# Mutating a nanobody against an endonuclease domain-containing protein

A tryptophan on a β-strand marks this site, which also takes in neighbouring strands, helices and loops. The target is an endonuclease domain-containing protein from Pseudomonadota, possibly a single domain of it.

Target sequence: MRRNMTDAEALMWQLLRNRRLASAKFRRQHPVGRYILDFYCDDKRLAVELDGGQHGEALVYDQTRDAWLENRGIRVLRFWNNEVLSETEAVLEVIYSALV

Starting nanobody: EVQLVESGGGLVQPGGSLRLSCAASGRISSFLSMAWYRQAPGKGRELVAGILIGGSTKYADSVKGRFTISRDNAKNTLYLQMNSLRPEDTAVYYCAADSGTGYSGVNFNEGDMDYWGQGTLVTVSS

Backbone model:
Amino acid sequence: MRRNMTDAEALMWQLLRNRRLASAKFRRQHPVGRYILDFYCDDKRLAVELDGGQHGEALVYDQTRDAWLENRGIRVLRFWNNEVLSETEAVLEVIYSALV
Amino acid sequence: EVQLVESGGGLVQPGGSLRLSCAASGRISSFLSMAWYRQAPGKGRELVAGILIGGSTKYADSVKGRFTISRDNAKNTLYLQMNSLRPEDTAVYYCAADSGTGYSGVNFNEGDMDYWGQGTLVTVSS
């Protein structure tokens, strides 16, 4: 079963796969409870979520989802797709800081 | 609840220097980013300088080479060193922080900042 990845998801996976960032093992599309996490590192209990919205749009993330995850010890870092593409090093800096 | 309190503003002559401080009531080491914004009379608020949790910085073109953002995690304080001040730097300066609730503010969008100080006035005049 195949799903098309956005350009931001594809770039993020290239940067995270094979323990490339801080030797952390990330998995794609990881289920937890009723939710599916875009990228998840179980060892650090860190989820990285990408959103297709843009600056100037209403806040679109699910606060209930993120609170549920945080209550279970899963940290969520959420980025706009355009920032993953245009501010890639800054995004990686934030993710790296959460891994170490 | 985090409170941010700016200090160090004042009246200074062109070419002078000031150092702004932003004291936080919580641990700044957990913020994804912190930044200084300013608002001149009759203008919108604009980014002056930002610093990410990993130490990377960004500056408005108008202040590059003159202003330096830094932070001291042990003192829970963000700083802005302002050198070679010009009359157009006259503004209320605000400290802001992104706690990581919601979208991360890696480009220092004003709307991504969760906490704001009350501001400190800097006047650059002869």

Numbering runs sequentially along each chain, not by an antibody scheme. Every structure and effect described here is computed by a predictive model rather than measured.

At the start, binder Leu32 (CDR1) rests on target Leu77 and Val94, CDR2 lies against a target helix, and CDR3 reaches across the strands and loops. Each trial mutates the parent, the best nanobody so far, which changes only when a variant improves on it.

## Trial 1

Problem: Would the p.Ser56Gly variant bind better or worse than the parent?

Solution: Worse, by prediction. In CDR2, Ser56 hydrogen-bonds to target Glu93 through both backbone and side chain. Glycine keeps only the backbone bond, suggesting that the hydroxyl helps hold this carboxylate.

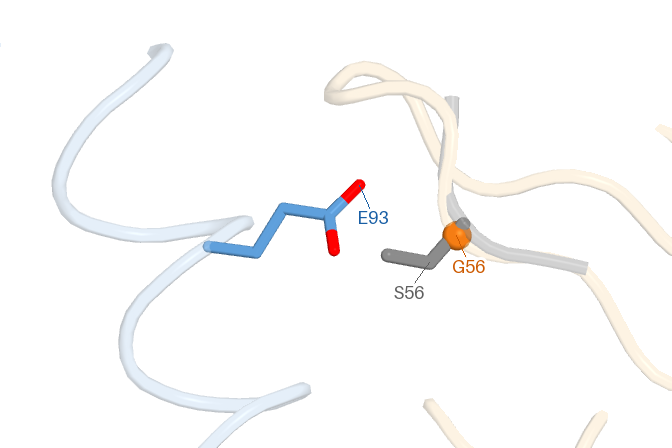
The p.Ser56Gly site with target Glu93, showing the old side chain in gray, the new in orange and target residues in blue. Each close-up shows one of several predicted models, with close polar atoms joined by dashes; the text follows the consensus of the predictions, so the two can differ.

## Trial 2

Problem: Suppose p.Tyr103Asp were present. Would the nanobody become a poorer binder?

Solution: Yes, a far poorer one is predicted. In CDR3, Tyr103 hydrogen-bonds to target Asp51 and nestles among Asp51, Tyr61, Arg78 and Trp80. The variant cannot be placed reliably. Losing the ring and bringing negative charge toward Asp51 are plausible causes.

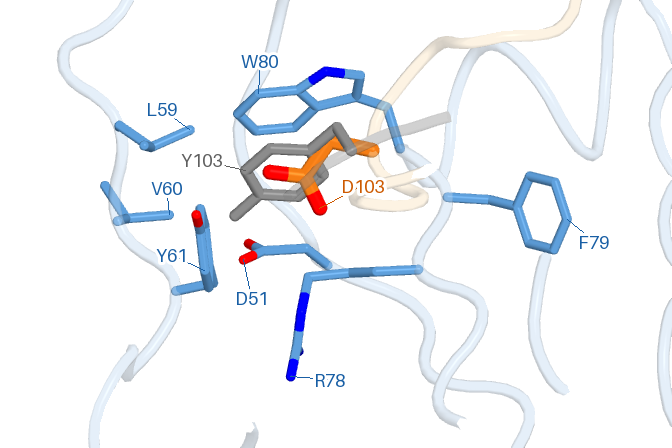
The p.Tyr103Asp variant laid onto the parent's pose, with target residues including Asp51, Tyr61, Arg78 and Trp80.

## Trial 3

Problem: At your best estimate, does p.Ser56Tyr + p.Tyr103Phe strengthen, weaken or preserve binding?

Solution: It greatly weakens predicted binding. The mutations remove the hydroxyls that bond to target Glu93 and Asp51, and add bulk to CDR2. No dependable complex emerges, and this trial alone cannot apportion the blame.

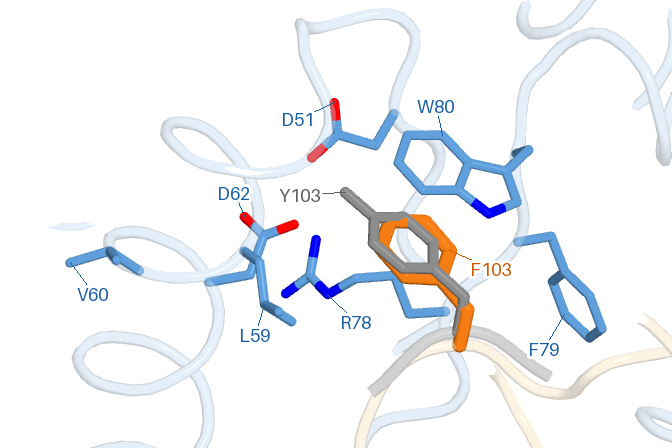
The p.Tyr103Phe site with target residues including Asp51, Arg78 and Trp80.

## Trial 4

Problem: Would p.Thr101Arg + p.Gly111Ala bind better or worse than the parent?

Solution: Better, by prediction, and both mutations carry forward. Binder Thr101 only grazes target Tyr61, and Arg101 has no stable partner, nor does position 111 before or after. Binder Ser104 even loses its side-chain bond to the backbone of target Arg78. The contacts do not explain this CDR3 gain.

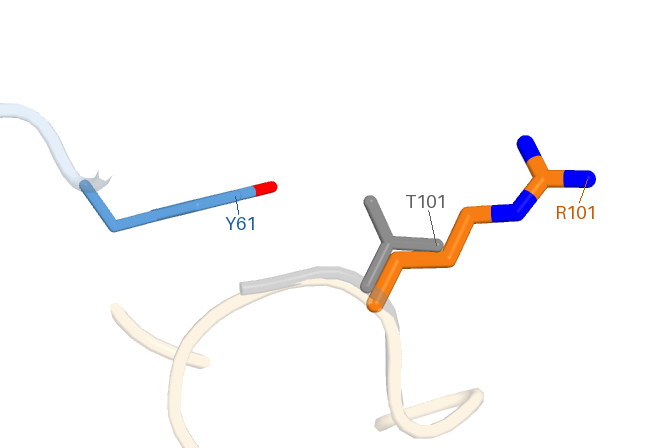
The p.Thr101Arg site with target Tyr61.

## Trial 5

Problem: Suppose p.Ser56Lys were present. Would the binder be poorer?

Solution: Yes, poorer in the model. Lysine leans on target Ala90 but gives up serine's hydrogen bonds to target Glu93, and binder Gly54 loses its bond too. An opposite charge apparently cannot replace well-placed hydrogen bonds.

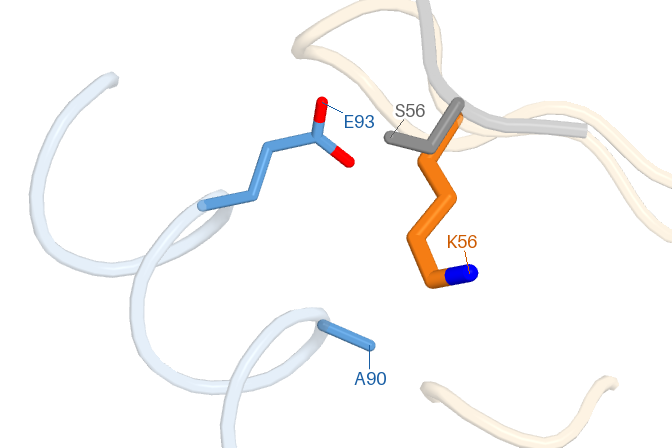
The p.Ser56Lys site with target Ala90 and Glu93.

## Trial 6

Problem: Do you expect p.Ser104Phe + p.Asp112Ser to strengthen, weaken or preserve binding?

Solution: It weakens computed binding sharply. In CDR3, Phe104 retains serine's contacts with target Arg78 and Phe79 and also reaches Val94. Ser112 loses aspartate's hydrogen bond to target His55, which binder Asn109 also stops touching. Crowding at 104 or releasing His55 could be responsible.

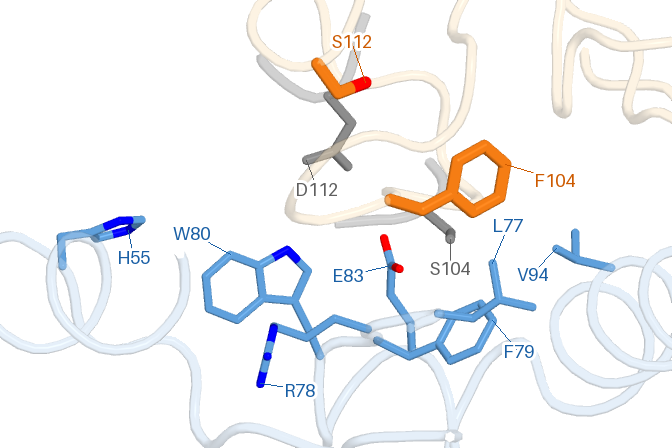
The p.Ser104Phe + p.Asp112Ser sites with target residues including His55, Arg78, Phe79 and Val94.

## Trial 7

Problem: Would p.Gly100Arg bind better or worse than the parent?

Solution: Worse, as modelled. Either residue at this CDR3 position merely brushes target Val76, so the contacts offer no explanation. The loop may need glycine's backbone freedom.

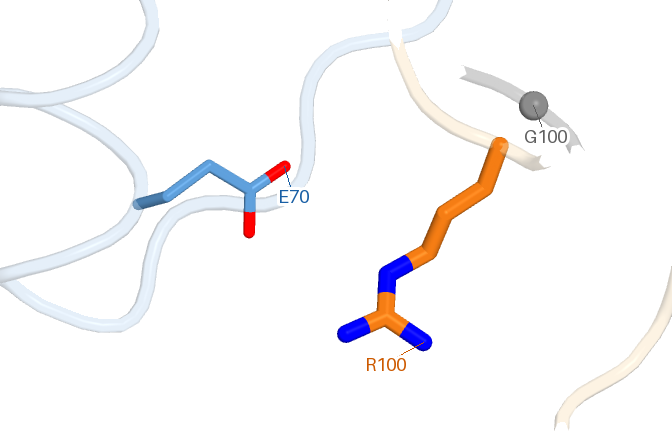
The p.Gly100Arg site with target Glu70.

## Trial 8

Problem: Suppose the parent carried p.Ser104Ala. Would it become a poorer binder?

Solution: No, a better one is predicted, and it becomes the parent. Alanine keeps the backbone-to-backbone bond with target Arg78 and the packing against Phe79. Serine's hydroxyl no longer bonds to the target in the parent, so removing it may avoid burying an unpaired polar group.

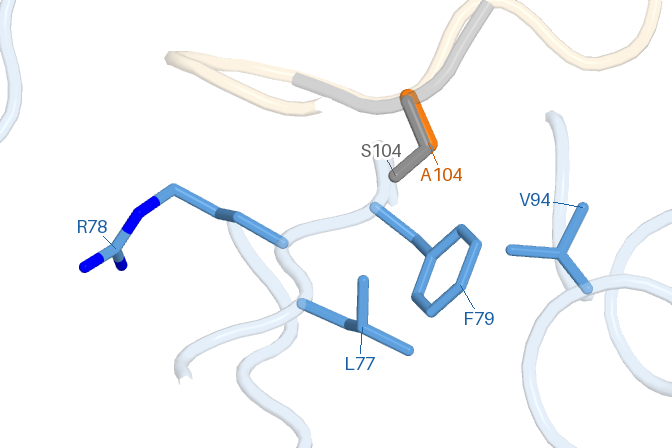
The p.Ser104Ala site with target Leu77, Arg78, Phe79 and Val94.

## Trial 9

Problem: At your best estimate, does p.Asp98Asn strengthen, weaken or preserve binding?

Solution: It strengthens predicted binding and is kept. Neither residue at this CDR3 position steadily touches the target. Elsewhere, the backbones of binder Val106 and Asn107 gain hydrogen bonds to target Glu83, and binder Asp112 gains one to target Trp80. Removing the charge may let the loop settle more favorably.

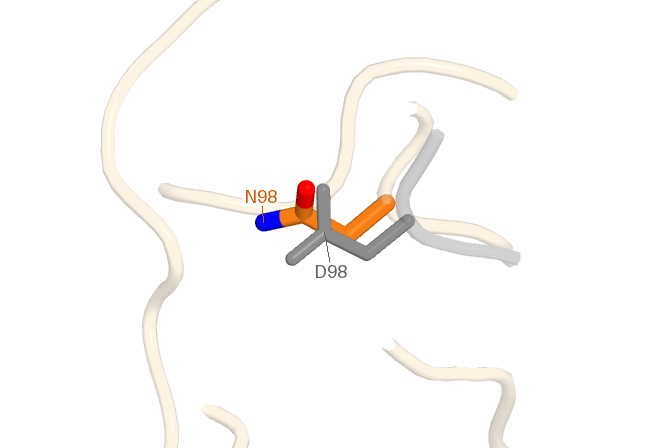
The p.Asp98Asn site, with no target residue close enough to draw.

## Trial 10

Problem: Would p.Gly54His bind better or worse than the parent?

Solution: Worse, according to the prediction. Histidine lies against target Glu93, but the backbone bonds from binder positions 54, 55 and 56 to that glutamate all vanish, as does packing from binder Leu52. A side chain here probably displaces the carboxylate from its CDR2 cradle.

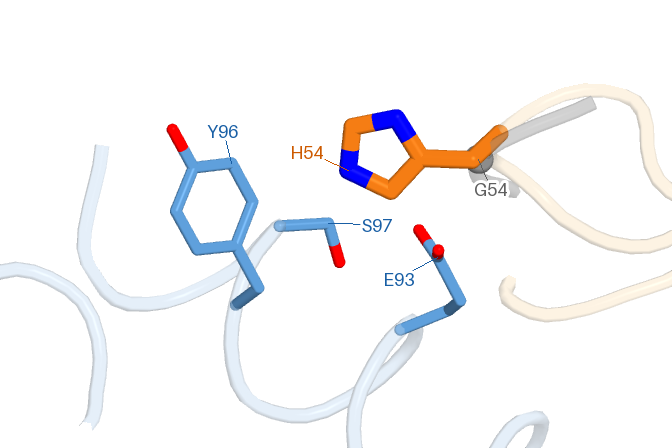
The p.Gly54His site with target Glu93, Tyr96 and Ser97.

## Trial 11

Problem: Suppose p.Asp112Tyr were present. Would the binder be poorer?

Solution: Yes, it is expected to be. Asp112 hydrogen-bonds to target His55 and Trp80, despite the like charge of nearby target Glu83. Tyrosine keeps a Trp80 bond and packs against target Leu59 and Trp80, but the His55 bond goes and binder Asn107 lets go of Glu83. These losses seem to outweigh the added packing.

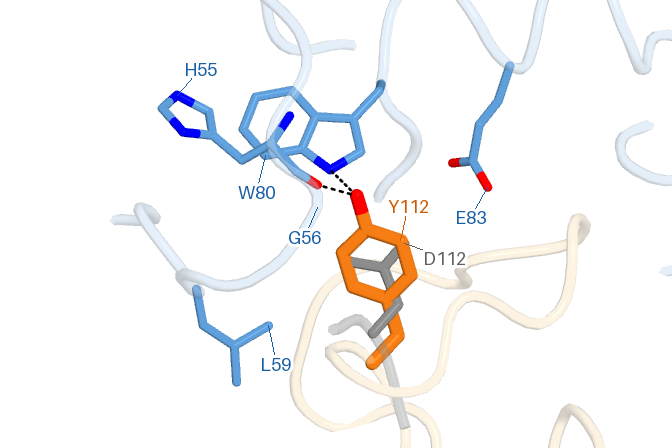
The p.Asp112Tyr site with target residues including His55, Leu59, Trp80 and Glu83.

## Trial 12

Problem: Do you expect p.Leu52Lys + p.Arg101Gly to strengthen, weaken or preserve binding?

Solution: It greatly weakens modelled binding. In CDR2, Leu52 rests on target Ala90 and Glu93, whereas lysine touches only Ala90. Position 101 skims target Tyr61 either way, and binder Asn109 gains a bond to target His55. Lysine may suit the helix surface poorly, but neither mutation is tested alone.

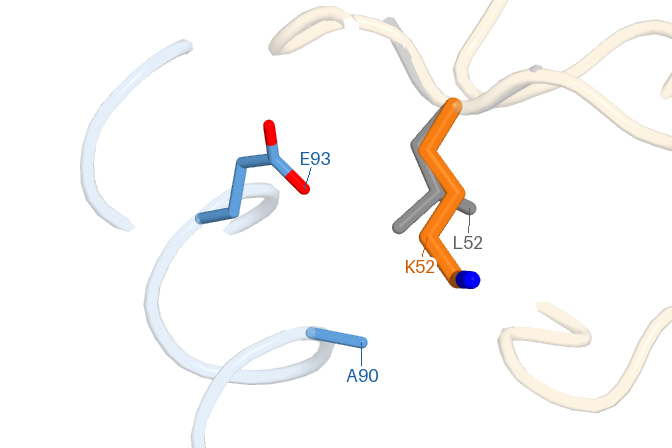
The p.Leu52Lys site with target Ala90 and Glu93.

## Trial 13

Problem: Would p.Asn109Asp bind better or worse than the parent?

Solution: Neither; predicted binding is about the same, so the parent stays. Both of these similarly shaped CDR3 side chains lie against target His55, a contact that appears indifferent to the added charge.

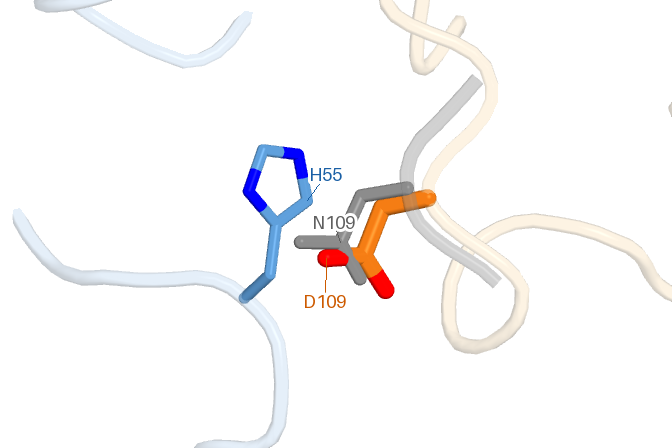
The p.Asn109Asp site with target His55.

## Trial 14

Problem: Suppose the parent carried p.Gly105Glu. Would it become a poorer binder?

Solution: Yes, poorer by prediction. In CDR3, Gly105 hardly meets target Glu83. Glutamate gains a hydrogen bond to target His55 but puts negative charge beside Glu83, and binder Asn107 loses its hold on that residue. Repulsion is a likely cause.

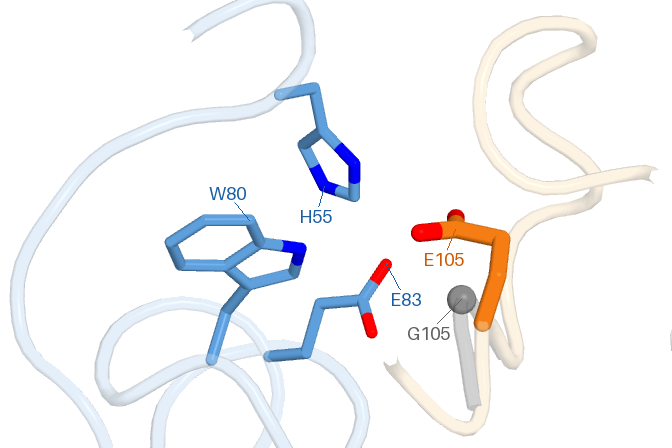
The p.Gly105Glu site with target His55, Trp80 and Glu83.

## Trial 15

Problem: At your best estimate, does p.Tyr103Phe alone strengthen, weaken or preserve binding?

Solution: It preserves predicted binding and is not adopted. Phenylalanine loses the hydrogen bond to target Asp51 and the contact with Val60, yet still sits among Asp51, Tyr61, Arg78, Phe79 and Trp80. The ring seems to matter more than the hydroxyl. This casts suspicion on p.Ser56Tyr in trial 3, although the parent there differs.

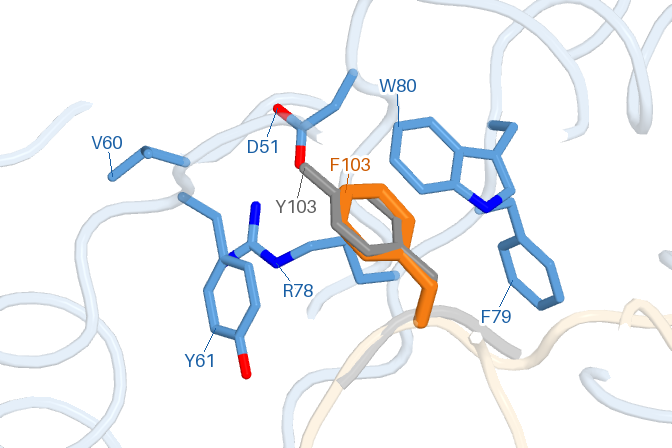
The p.Tyr103Phe site with target Asp51, Val60, Tyr61, Arg78, Phe79 and Trp80.

## Trial 16

Problem: Would p.Tyr103Phe + p.Asn107Gly bind better or worse than the parent?

Solution: Neither; it is computed to be about as good, and the parent stays. Phe103 behaves as before. Gly107 loses asparagine's side-chain bond to target Glu83 and its packing against Glu83 and Glu87, but keeps the backbone bond to Glu83, which may be the part that counts.

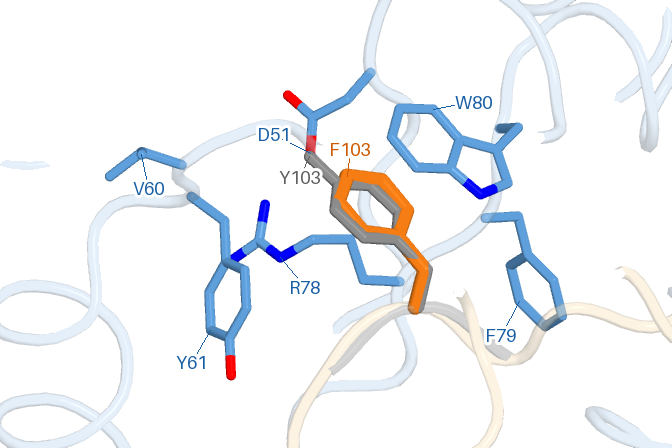
The p.Tyr103Phe site in the double variant, with target residues including Asp51, Tyr61 and Trp80.

## Trial 17

Problem: Suppose p.Gly54Asn were present. Would the binder be poorer?

Solution: Yes, a poorer one is predicted. Asparagine touches and hydrogen-bonds to target Glu93, but the backbone bonds from binder positions 54 to 56 and the Leu52 contact with Glu93 disappear, as with histidine. A side-chain bond appears a poor substitute for the backbone cradle.

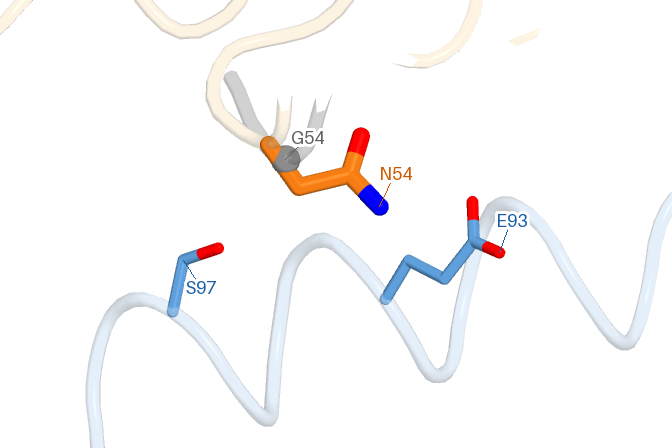
The p.Gly54Asn site with target Glu93 and Ser97.

## What this target wants

The best design overall is that of trial 9, carrying p.Asp98Asn + p.Thr101Arg + p.Ser104Ala + p.Gly111Ala. It is predicted to bind far better than the starting nanobody, with a confidently modelled interface.

Final sequence: EVQLVESGGGLVQPGGSLRLSCAASGRISSFLSMAWYRQAPGKGRELVAGILIGGSTKYADSVKGRFTISRDNAKNTLYLQMNSLRPEDTAVYYCAANSGRGYAGVNFNEADMDYWGQGTLVTVSS

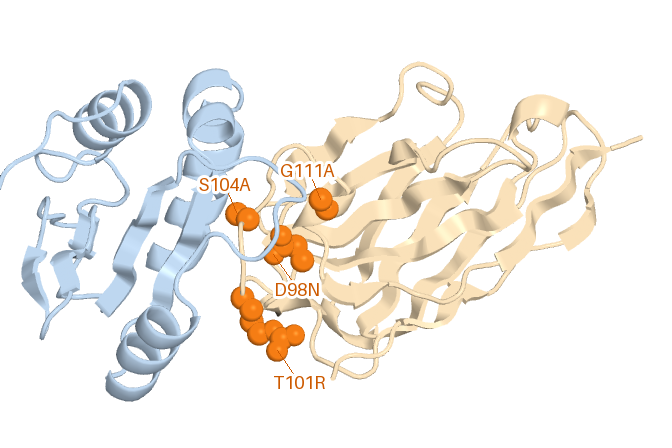
The whole final complex, with the target pale blue, the binder pale orange and side chains that differ from the start as orange spheres.

On the target helix, the predictions favor binder Gly54, Gly55 and Ser56 cradling target Glu93 with their backbones and a small hydroxyl. Hydrophobic binder residues Leu32, Leu52, Ile53 and Val106 supply packing, though none is tested alone.

In CDR3, they favor an aromatic ring at 103 against target Trp80 and its neighbours, a small nonpolar residue at 104 paired with target Arg78, backbone bonds from 106 and 107 to target Glu83, and aspartate at 112 bridging target His55 and Trp80. Neutral asparagine at 98 seems to help indirectly, while 107 and 109 tolerate the changes tried.

The predictions disfavor side chains at binder position 54, replacing Ser56, arginine at 100, acids at 103 or 105, and bulk that adds packing at the cost of the hydrogen bonds to target His55, Glu83 and Glu93.